# Designing a minibinder against bifunctional AAC/APH

The starting design is a 66-residue minibinder that rests its second and third helices against bifunctional AAC/APH, an aminoglycoside resistance enzyme from the Terrabacteria group. All structures and outcomes here are computed, and none comes from measurement.

Starting design: MEMDFEALPGMSKEELQALLKAANQEGIQDFDEQFYMDSSESAGLEAYIDDMAEFVRSIREELAKQ

Target: MLVYEAGPITVRELEEKDEWSLASWLSNPDVLQYYGGRDHPHDVERVREHFYVDDDETRCIIEYEGKPIGYIQFYLLDEETLGEYGYGGSDSGGRTFATDQFIGKPDYWNRGIGTKLVTSMVDYLVFQRQADRIVMDPQAWNERAIACYEKCGFRKVRLLEKHEQHEGELRDCWIMEYRAERN

A model of the two together, with the target as the first chain:
């Protein structure tokens, strides 16, 4: 199902045959070093276990000029997950979405596509899904992704030490936040 | 690969699992190959990929009966 379009970018929900694209991307060590870890390549069965689940996530394929190049997911945070991100109590109001994404074709890195994707996703979530906040939790060492998100208006708001397992180590993550502007 | 939908009910669990693995391996390869084709050149491969997706679905349905 179409989620949104923005110029050369189309975001659509996963279809069954996308398991092959995901398996291709998540068996490439160049991709895995930034997403999931090079020690955990995905065959089709592992892709189905992790991506074809009935939960609150909206799981999507990113298409660029009609070709699948990557993956994006997002979901509305509930009160418990808001607390895990540090938004408990009076700071739990409004609608907060979390997102996670990658471009699975390295040929498409460093071409400004990541910036266009994040900007279009923000516009979609703010204007079509009524987001008040959008959050991401990139690993702190991933300077390129963090710089992209900062360019798109996200700010570091909290460091979560040893937050995510990656390649046999617990990695620090930044909580990065975009706040929707209101008149 | 040849997609014999009518043969599926007669196959053992082990045969279906092996067929599923082979079909998925080919599906990955065909998707990777299609990526670099023009849309005007890819129609036959697109149809083949769609047929393979239905075949894989049918294999999984048969496995679920056993």

The binder gathers Asn24, Ile28, Phe31, Ile49, Met52 and Ala53 around the target's Trp20. To one side, binder Phe35 lies against a target strand at Lys67 and Ile69. Along helix 3, binder Asp50, Arg57 and Arg60 pair with oppositely charged target residues.

1. What happens when binder Phe35 goes to Tyr and Met52 to Tyr? Phe35, in helix 2, contacts target Lys67, Ile69, Lys105 and Tyr108, while Met52, in helix 3, leans on target Trp20. Predicted affinity is far lower than for the start. The variant cannot be placed reliably on the target, and either added phenol group could be responsible.

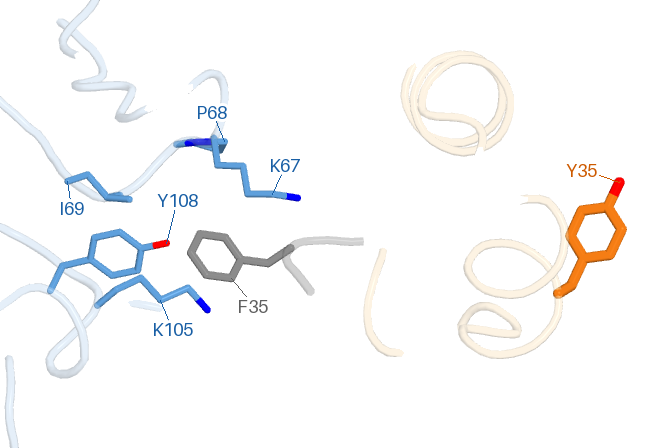
Binder Phe35 to Tyr is overlaid on the earlier pose, with the old side chain gray, the new one orange, and target Lys67, Ile69, Lys105 and Tyr108 blue. Dashes in these pictures mark polar contacts in a single prediction; a bond that most other predictions lack is treated as absent in the text.

2. How does binder Asn24 to Asp fare? This helix 2 amide hydrogen-bonds to target Trp20 and touches target Val44. The swap is predicted to weaken binding greatly, and no dependable pose emerges. Asp is similar in size, so the likely trouble is chemical: it cannot donate a side-chain hydrogen bond, and it brings negative charge near target Glu19 and Glu45.

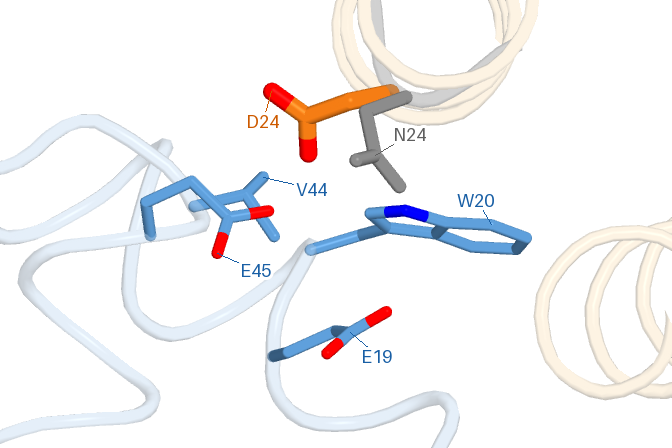
Binder Asn24 to Asp is overlaid on the earlier pose beside target Glu19, Trp20, Val44 and Glu45.

3. What follows from binder Asn24 to Glu with Arg60 to Met? Asn24 meets target Trp20 and Val44, and Arg60, in helix 3, forms salt bridges with target Glu19 and Glu45 beside Arg48. The variant is far inferior by the score, with its placement uncertain. Adding an acid and removing a base probably suits this acidic patch poorly, though the two effects cannot be separated.

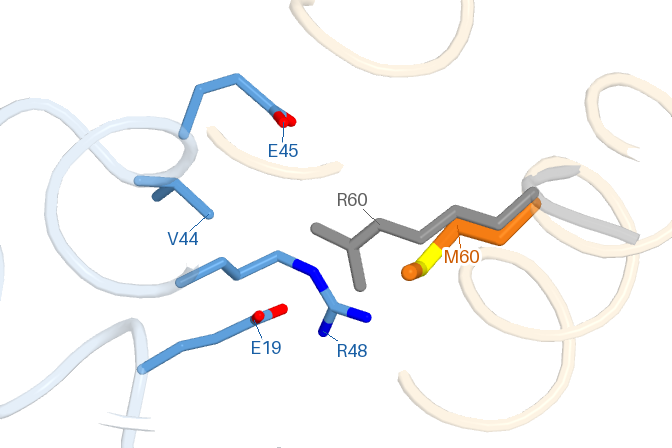
Binder Arg60 to Met appears on the earlier pose with target Glu19, Glu45 and Arg48.

4. What do binder Phe31 to Lys and Asp32 to Ala do together? In helix 2, Phe31 lies against target Lys17 and Trp20, and Asp32 hydrogen-bonds to target Ser24. Predicted affinity is much lower, and the new contacts are unresolved. Repulsion between binder Lys31 and target Lys17 is one possible cause, and loss of the binder's acid is another.

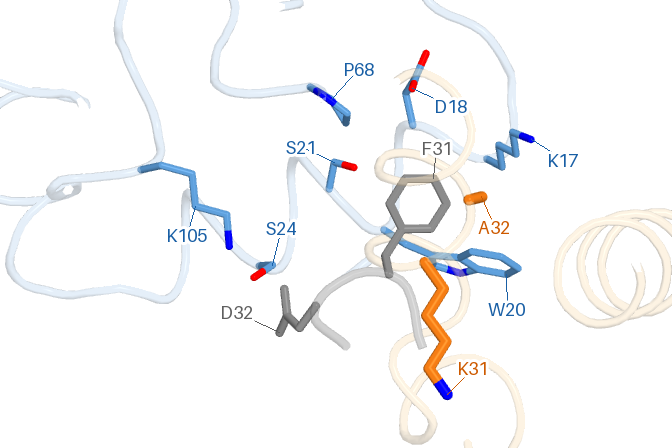
Binder Phe31 to Lys and Asp32 to Ala appear on the earlier pose near target Lys17, Trp20, Ser24 and Lys105.

5. What does binder Phe35 to Tyr do alone? The Phe ring sits among target Lys67, Ile69, Lys105 and Tyr108. This swap is predicted to weaken binding sharply, leaving no trustworthy pose. Tyr adds only a hydroxyl, which suggests that the site lacks either room or a polar partner for it. That could account for variant 1 without any contribution from binder Tyr52.

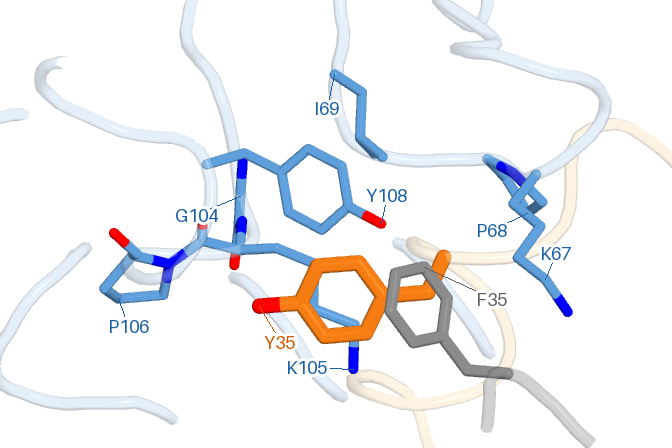
Binder Phe35 to Tyr is set on the earlier pose among target Lys67, Pro68, Ile69, Lys105 and Tyr108.

6. How do binder Phe31 to Gln and Met52 to Phe compare with the start? Both old residues touch target Trp20, and Phe31 also reaches target Lys17. By the score, the pair is far inferior, so the start remains the best design so far. Without a reliable complex, the contacts cannot show which swap is responsible.

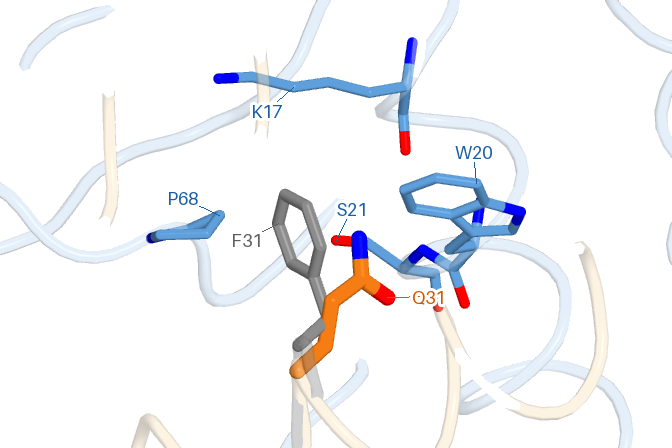
Binder Phe31 to Gln is set on the earlier pose near target Lys17, Trp20 and Ser21.

7. What about binder Phe31 to Gln by itself? The ring against target Lys17 and Trp20 is again replaced, but binder Met52 stays. Predicted affinity is far higher, and Gln31 is carried forward. It still touches Trp20 and adds a hydrogen bond to the backbone of Lys17, which suggests that this spot favors a polar partner. The gain comes although binder Ile28 loses contact with target Ser24 and binder Arg57 loses its salt bridge to target Glu16. The comparison also traces the loss in variant 6 to binder Phe52, perhaps too rigid to fit where Met does.

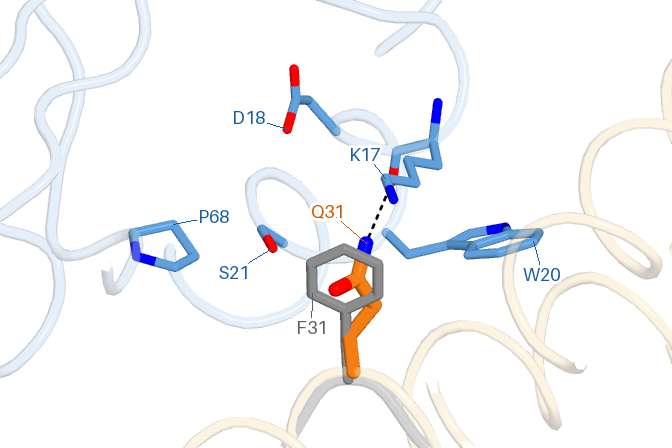
Binder Phe31 to Gln is shown with target Lys17, Trp20 and Ser21.

8. With Gln31 in place, what comes of binder Ala23 to Glu and Ile28 to Val? In helix 2, Ala23 only grazes target Trp20, whereas Ile28 nestles among target Trp20, Ala23 and Val44. The swaps are predicted to weaken binding greatly, and the pose is uncertain. The shorter Val may leave a gap, or the new charge may be unwelcome near Trp20.

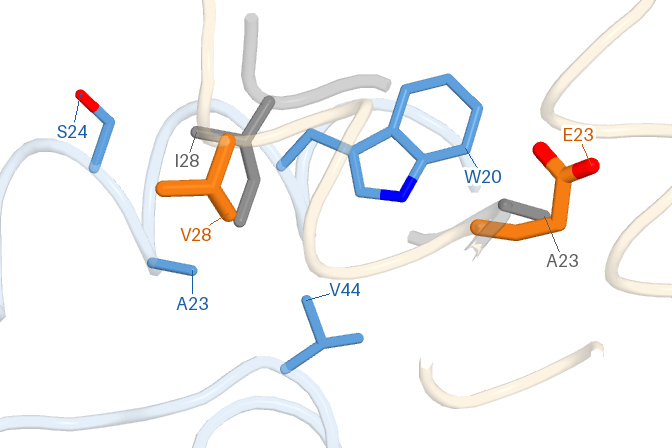
Binder Ile28 to Val and Ala23 to Glu are overlaid on the earlier pose with target Trp20, Ala23, Ser24 and Val44.

9. What is the effect of binder Ala53 to Leu with Gln66 to Arg? Ala53, in helix 3, touches target Trp20, while Gln66 ends the chain and has no lasting target contact. The variant is superior by the score, and both swaps are kept. Leu53 reaches target Glu16 and Lys17 as well as Trp20, and Arg66 finds no steady partner. Binder Asn24 gains a hydrogen bond to target Glu45, binder Gln31 gains one to the backbone of target Ser21, and binder Ile28 regains target Ser24. Fuller packing by Leu is a plausible reason, although neither swap is tested alone.

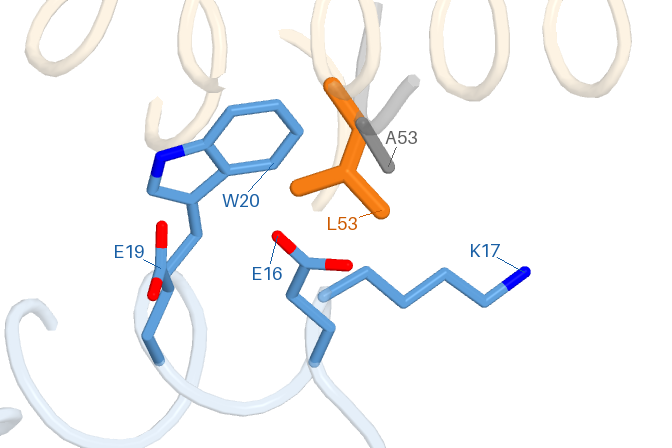
Binder Ala53 to Leu is shown with target Glu16, Lys17, Glu19 and Trp20.

10. How does the design respond to binder Ile28 to Tyr and Gln31 to Gly? Ile28 contacts target Trp20, Ala23, Ser24 and Val44, and Gln31 hydrogen-bonds to target Lys17 and Ser21. Predicted affinity is far lower, with no credible bound arrangement. Tyr may crowd its site, while Gly removes the amide and tends to destabilize helices.

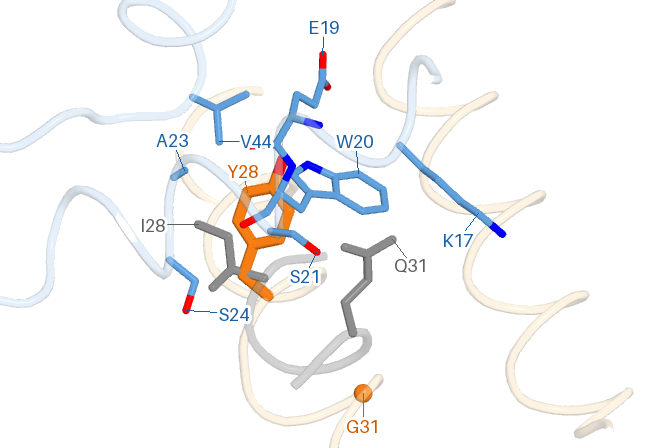
Binder Ile28 to Tyr and Gln31 to Gly appear on the earlier pose with target Lys17, Trp20, Ser21 and Val44.

11. What happens with binder Leu53 to Lys? Leu53 lies across target Glu16, Lys17 and Trp20. The swap is predicted to weaken binding greatly. Lys53 still touches Lys17 and Trp20 but no longer Glu16. Binder Asn24 loses its bond to target Glu45 and binder Gln31 its bonds to the target backbone, though binder Tyr36 gains one to target Asp107. A positive charge beside target Lys17 probably suits this site less than nonpolar Ala or Leu.

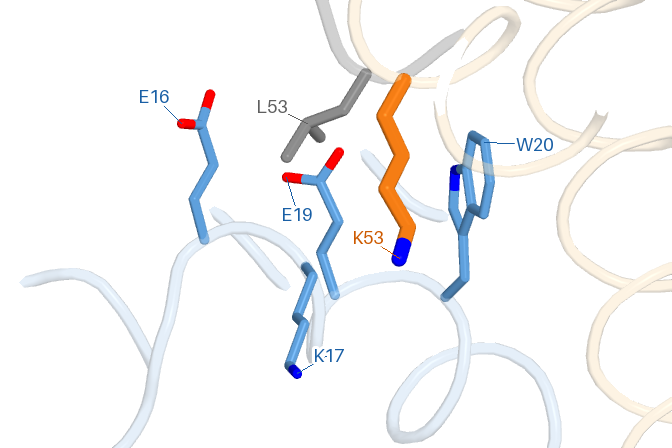
Binder Leu53 to Lys is drawn beside target Glu16, Lys17 and Trp20.

12. Where do binder Ile28 to Trp and Phe35 to Ala lead? Ile28 sits by target Trp20 and Val44, and Phe35 covers target Lys67, Pro68, Ile69, Lys105 and Tyr108. This variant is far inferior by the score, and its contacts cannot be trusted. It may overfill one site, leave the other empty, or both.

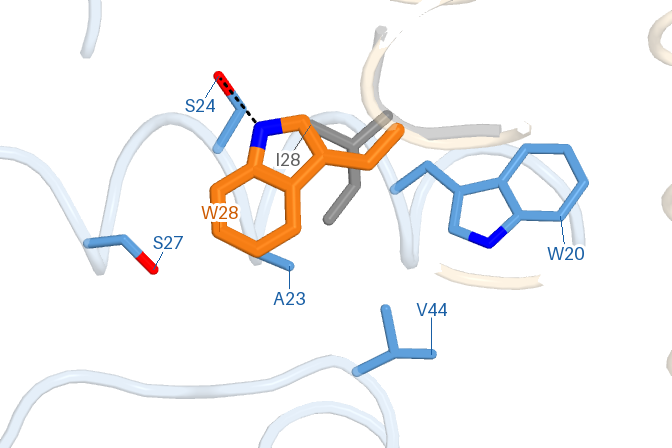
Binder Ile28 to Trp is drawn with target Trp20, Ala23, Ser24 and Val44.

13. What does binder Glu46 to Asp do? Glu46, in helix 3, only brushes target Lys17. Predicted affinity is about the same, and the swap is not kept. Asp46 has no lasting target contact, and binder Asp32 loses a salt bridge that it makes with target Lys105 in the best design so far. Position 46 seems too peripheral for the length of its acid to matter much.

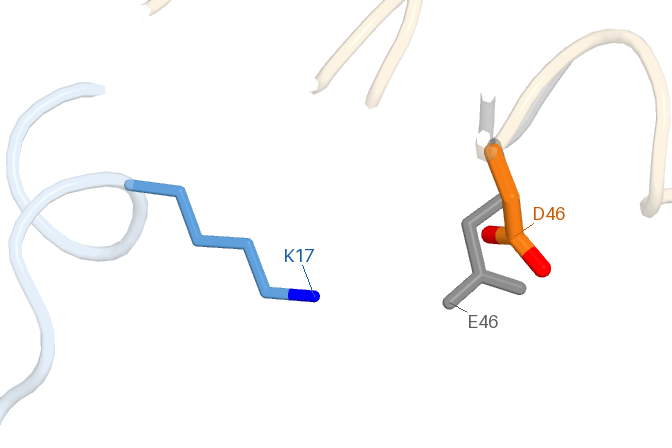
Binder Glu46 to Asp is shown near target Lys17.

14. How do binder Asp32 to Tyr and Arg60 to Tyr fare? Asp32 pairs with target Lys105, and Arg60 with target Glu19 and Glu45. Together the swaps are predicted to weaken binding severely, and no reliable pose remains. Neutral rings cannot form those salt bridges, a likely cost that cannot be divided between the two positions.

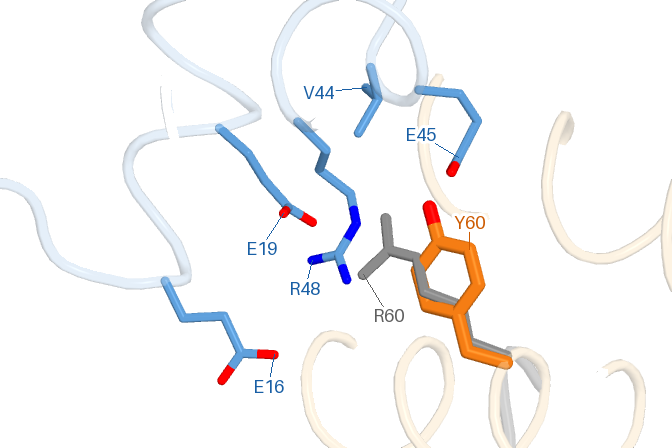
Binder Arg60 to Tyr is set on the earlier pose near target Glu19, Glu45 and Arg48.

15. What results from binder Gln31 to Trp? Gln31 touches target Trp20 and hydrogen-bonds to the target backbone at Lys17 and Ser21, as well as to the Ser21 side chain. Predicted affinity is lower, so Gln stays. Trp31 rests against the same residues and bonds to the Ser21 side chain, but the backbone bonds are gone. As with Phe, aromatic packing apparently does not make up for an amide that reaches the backbone.

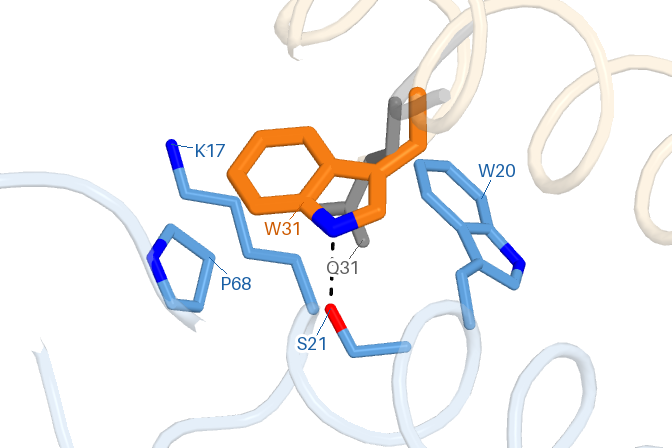
Binder Gln31 to Trp is shown among target Lys17, Trp20, Ser21 and Pro68.

16. What follows from binder Asp50 to Ser with Arg60 to Glu? Asp50, in helix 3, now has only marginal contact with target Lys17, while Arg60 bridges target Glu19 and Glu45 despite the like charge of target Arg48 nearby. By the score, the variant is far inferior. Ser50 has no steady partner, and Glu60 pairs with Arg48. Binder Arg57 picks up target Glu19 but comes close to Arg48, and binder Asn24 loses target Glu45. The new pairings probably fail to replace the old ones, though Ser50 may also contribute.

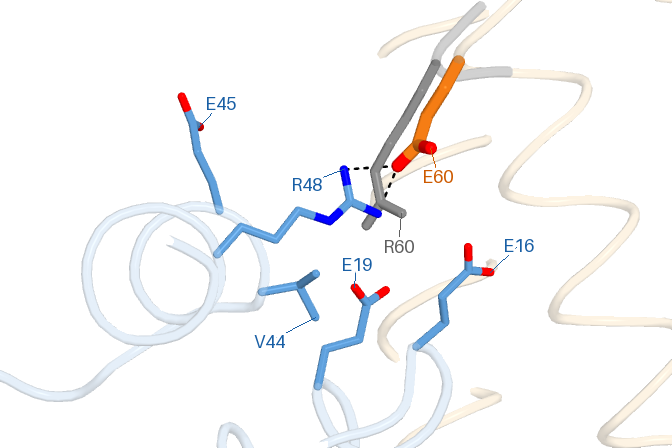
Binder Arg60 to Glu is drawn with target Glu19, Glu45 and Arg48.

17. What comes of binder Asp32 to Glu with Gln34 to Leu? In helix 2, Asp32 pairs with target Lys105, and Gln34 scarcely meets target Lys67. The swaps are predicted to strengthen binding, and both are kept. Glu32 retains the salt bridge and Leu34 makes a backbone hydrogen bond to Lys67, while binder Gln31 gives up its bonds to target Ser21. Both new residues favor helices and may settle this segment against the target strand, but neither can be credited alone.

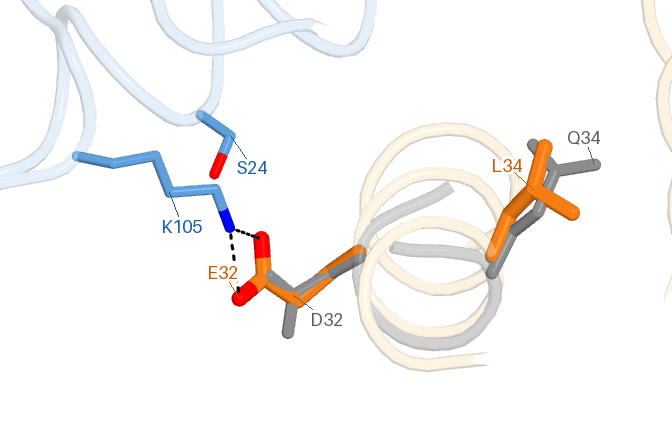
Binder Asp32 to Glu and Gln34 to Leu are shown with target Ser24 and Lys105.

Variant 17 is the best overall, with predicted affinity far higher than the start and a confidently modelled interface. It carries Phe31 to Gln, Asp32 to Glu, Gln34 to Leu, Ala53 to Leu and Gln66 to Arg.

Final design: MEMDFEALPGMSKEELQALLKAANQEGIQDQEELFYMDSSESAGLEAYIDDMLEFVRSIREELAKR

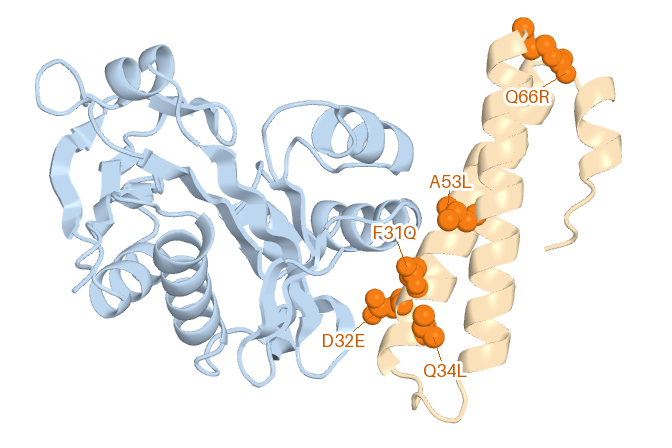
The whole final complex has the target pale blue and the binder pale orange, with side chains that differ from the start as orange spheres.

The predictions favor a binder that surrounds target Trp20 with nonpolar, nonaromatic side chains: Ile28, Ile49, Met52, Leu53 and Val56. At the rim they favor amides, with binder Asn24 bonding to target Trp20 and Glu45, and binder Gln31 to the backbone of target Lys17. By the target strand they favor Phe at binder position 35, with backbone hydrogen bonds from binder residues 34, 35 and 37 to target Lys67. The preferred charges are an acid at binder position 32 for target Lys105, and Arg at positions 57 and 60 for target Glu16, Glu19 and Glu45.

In the binder, the predictions argue against Asp at 24, Phe or Trp at 31, Tyr at 35, Phe at 52 and Lys at 53. Resizing Ile28, removing the acid at 32 and replacing Arg60 also look unfavorable, although that evidence comes only from paired swaps.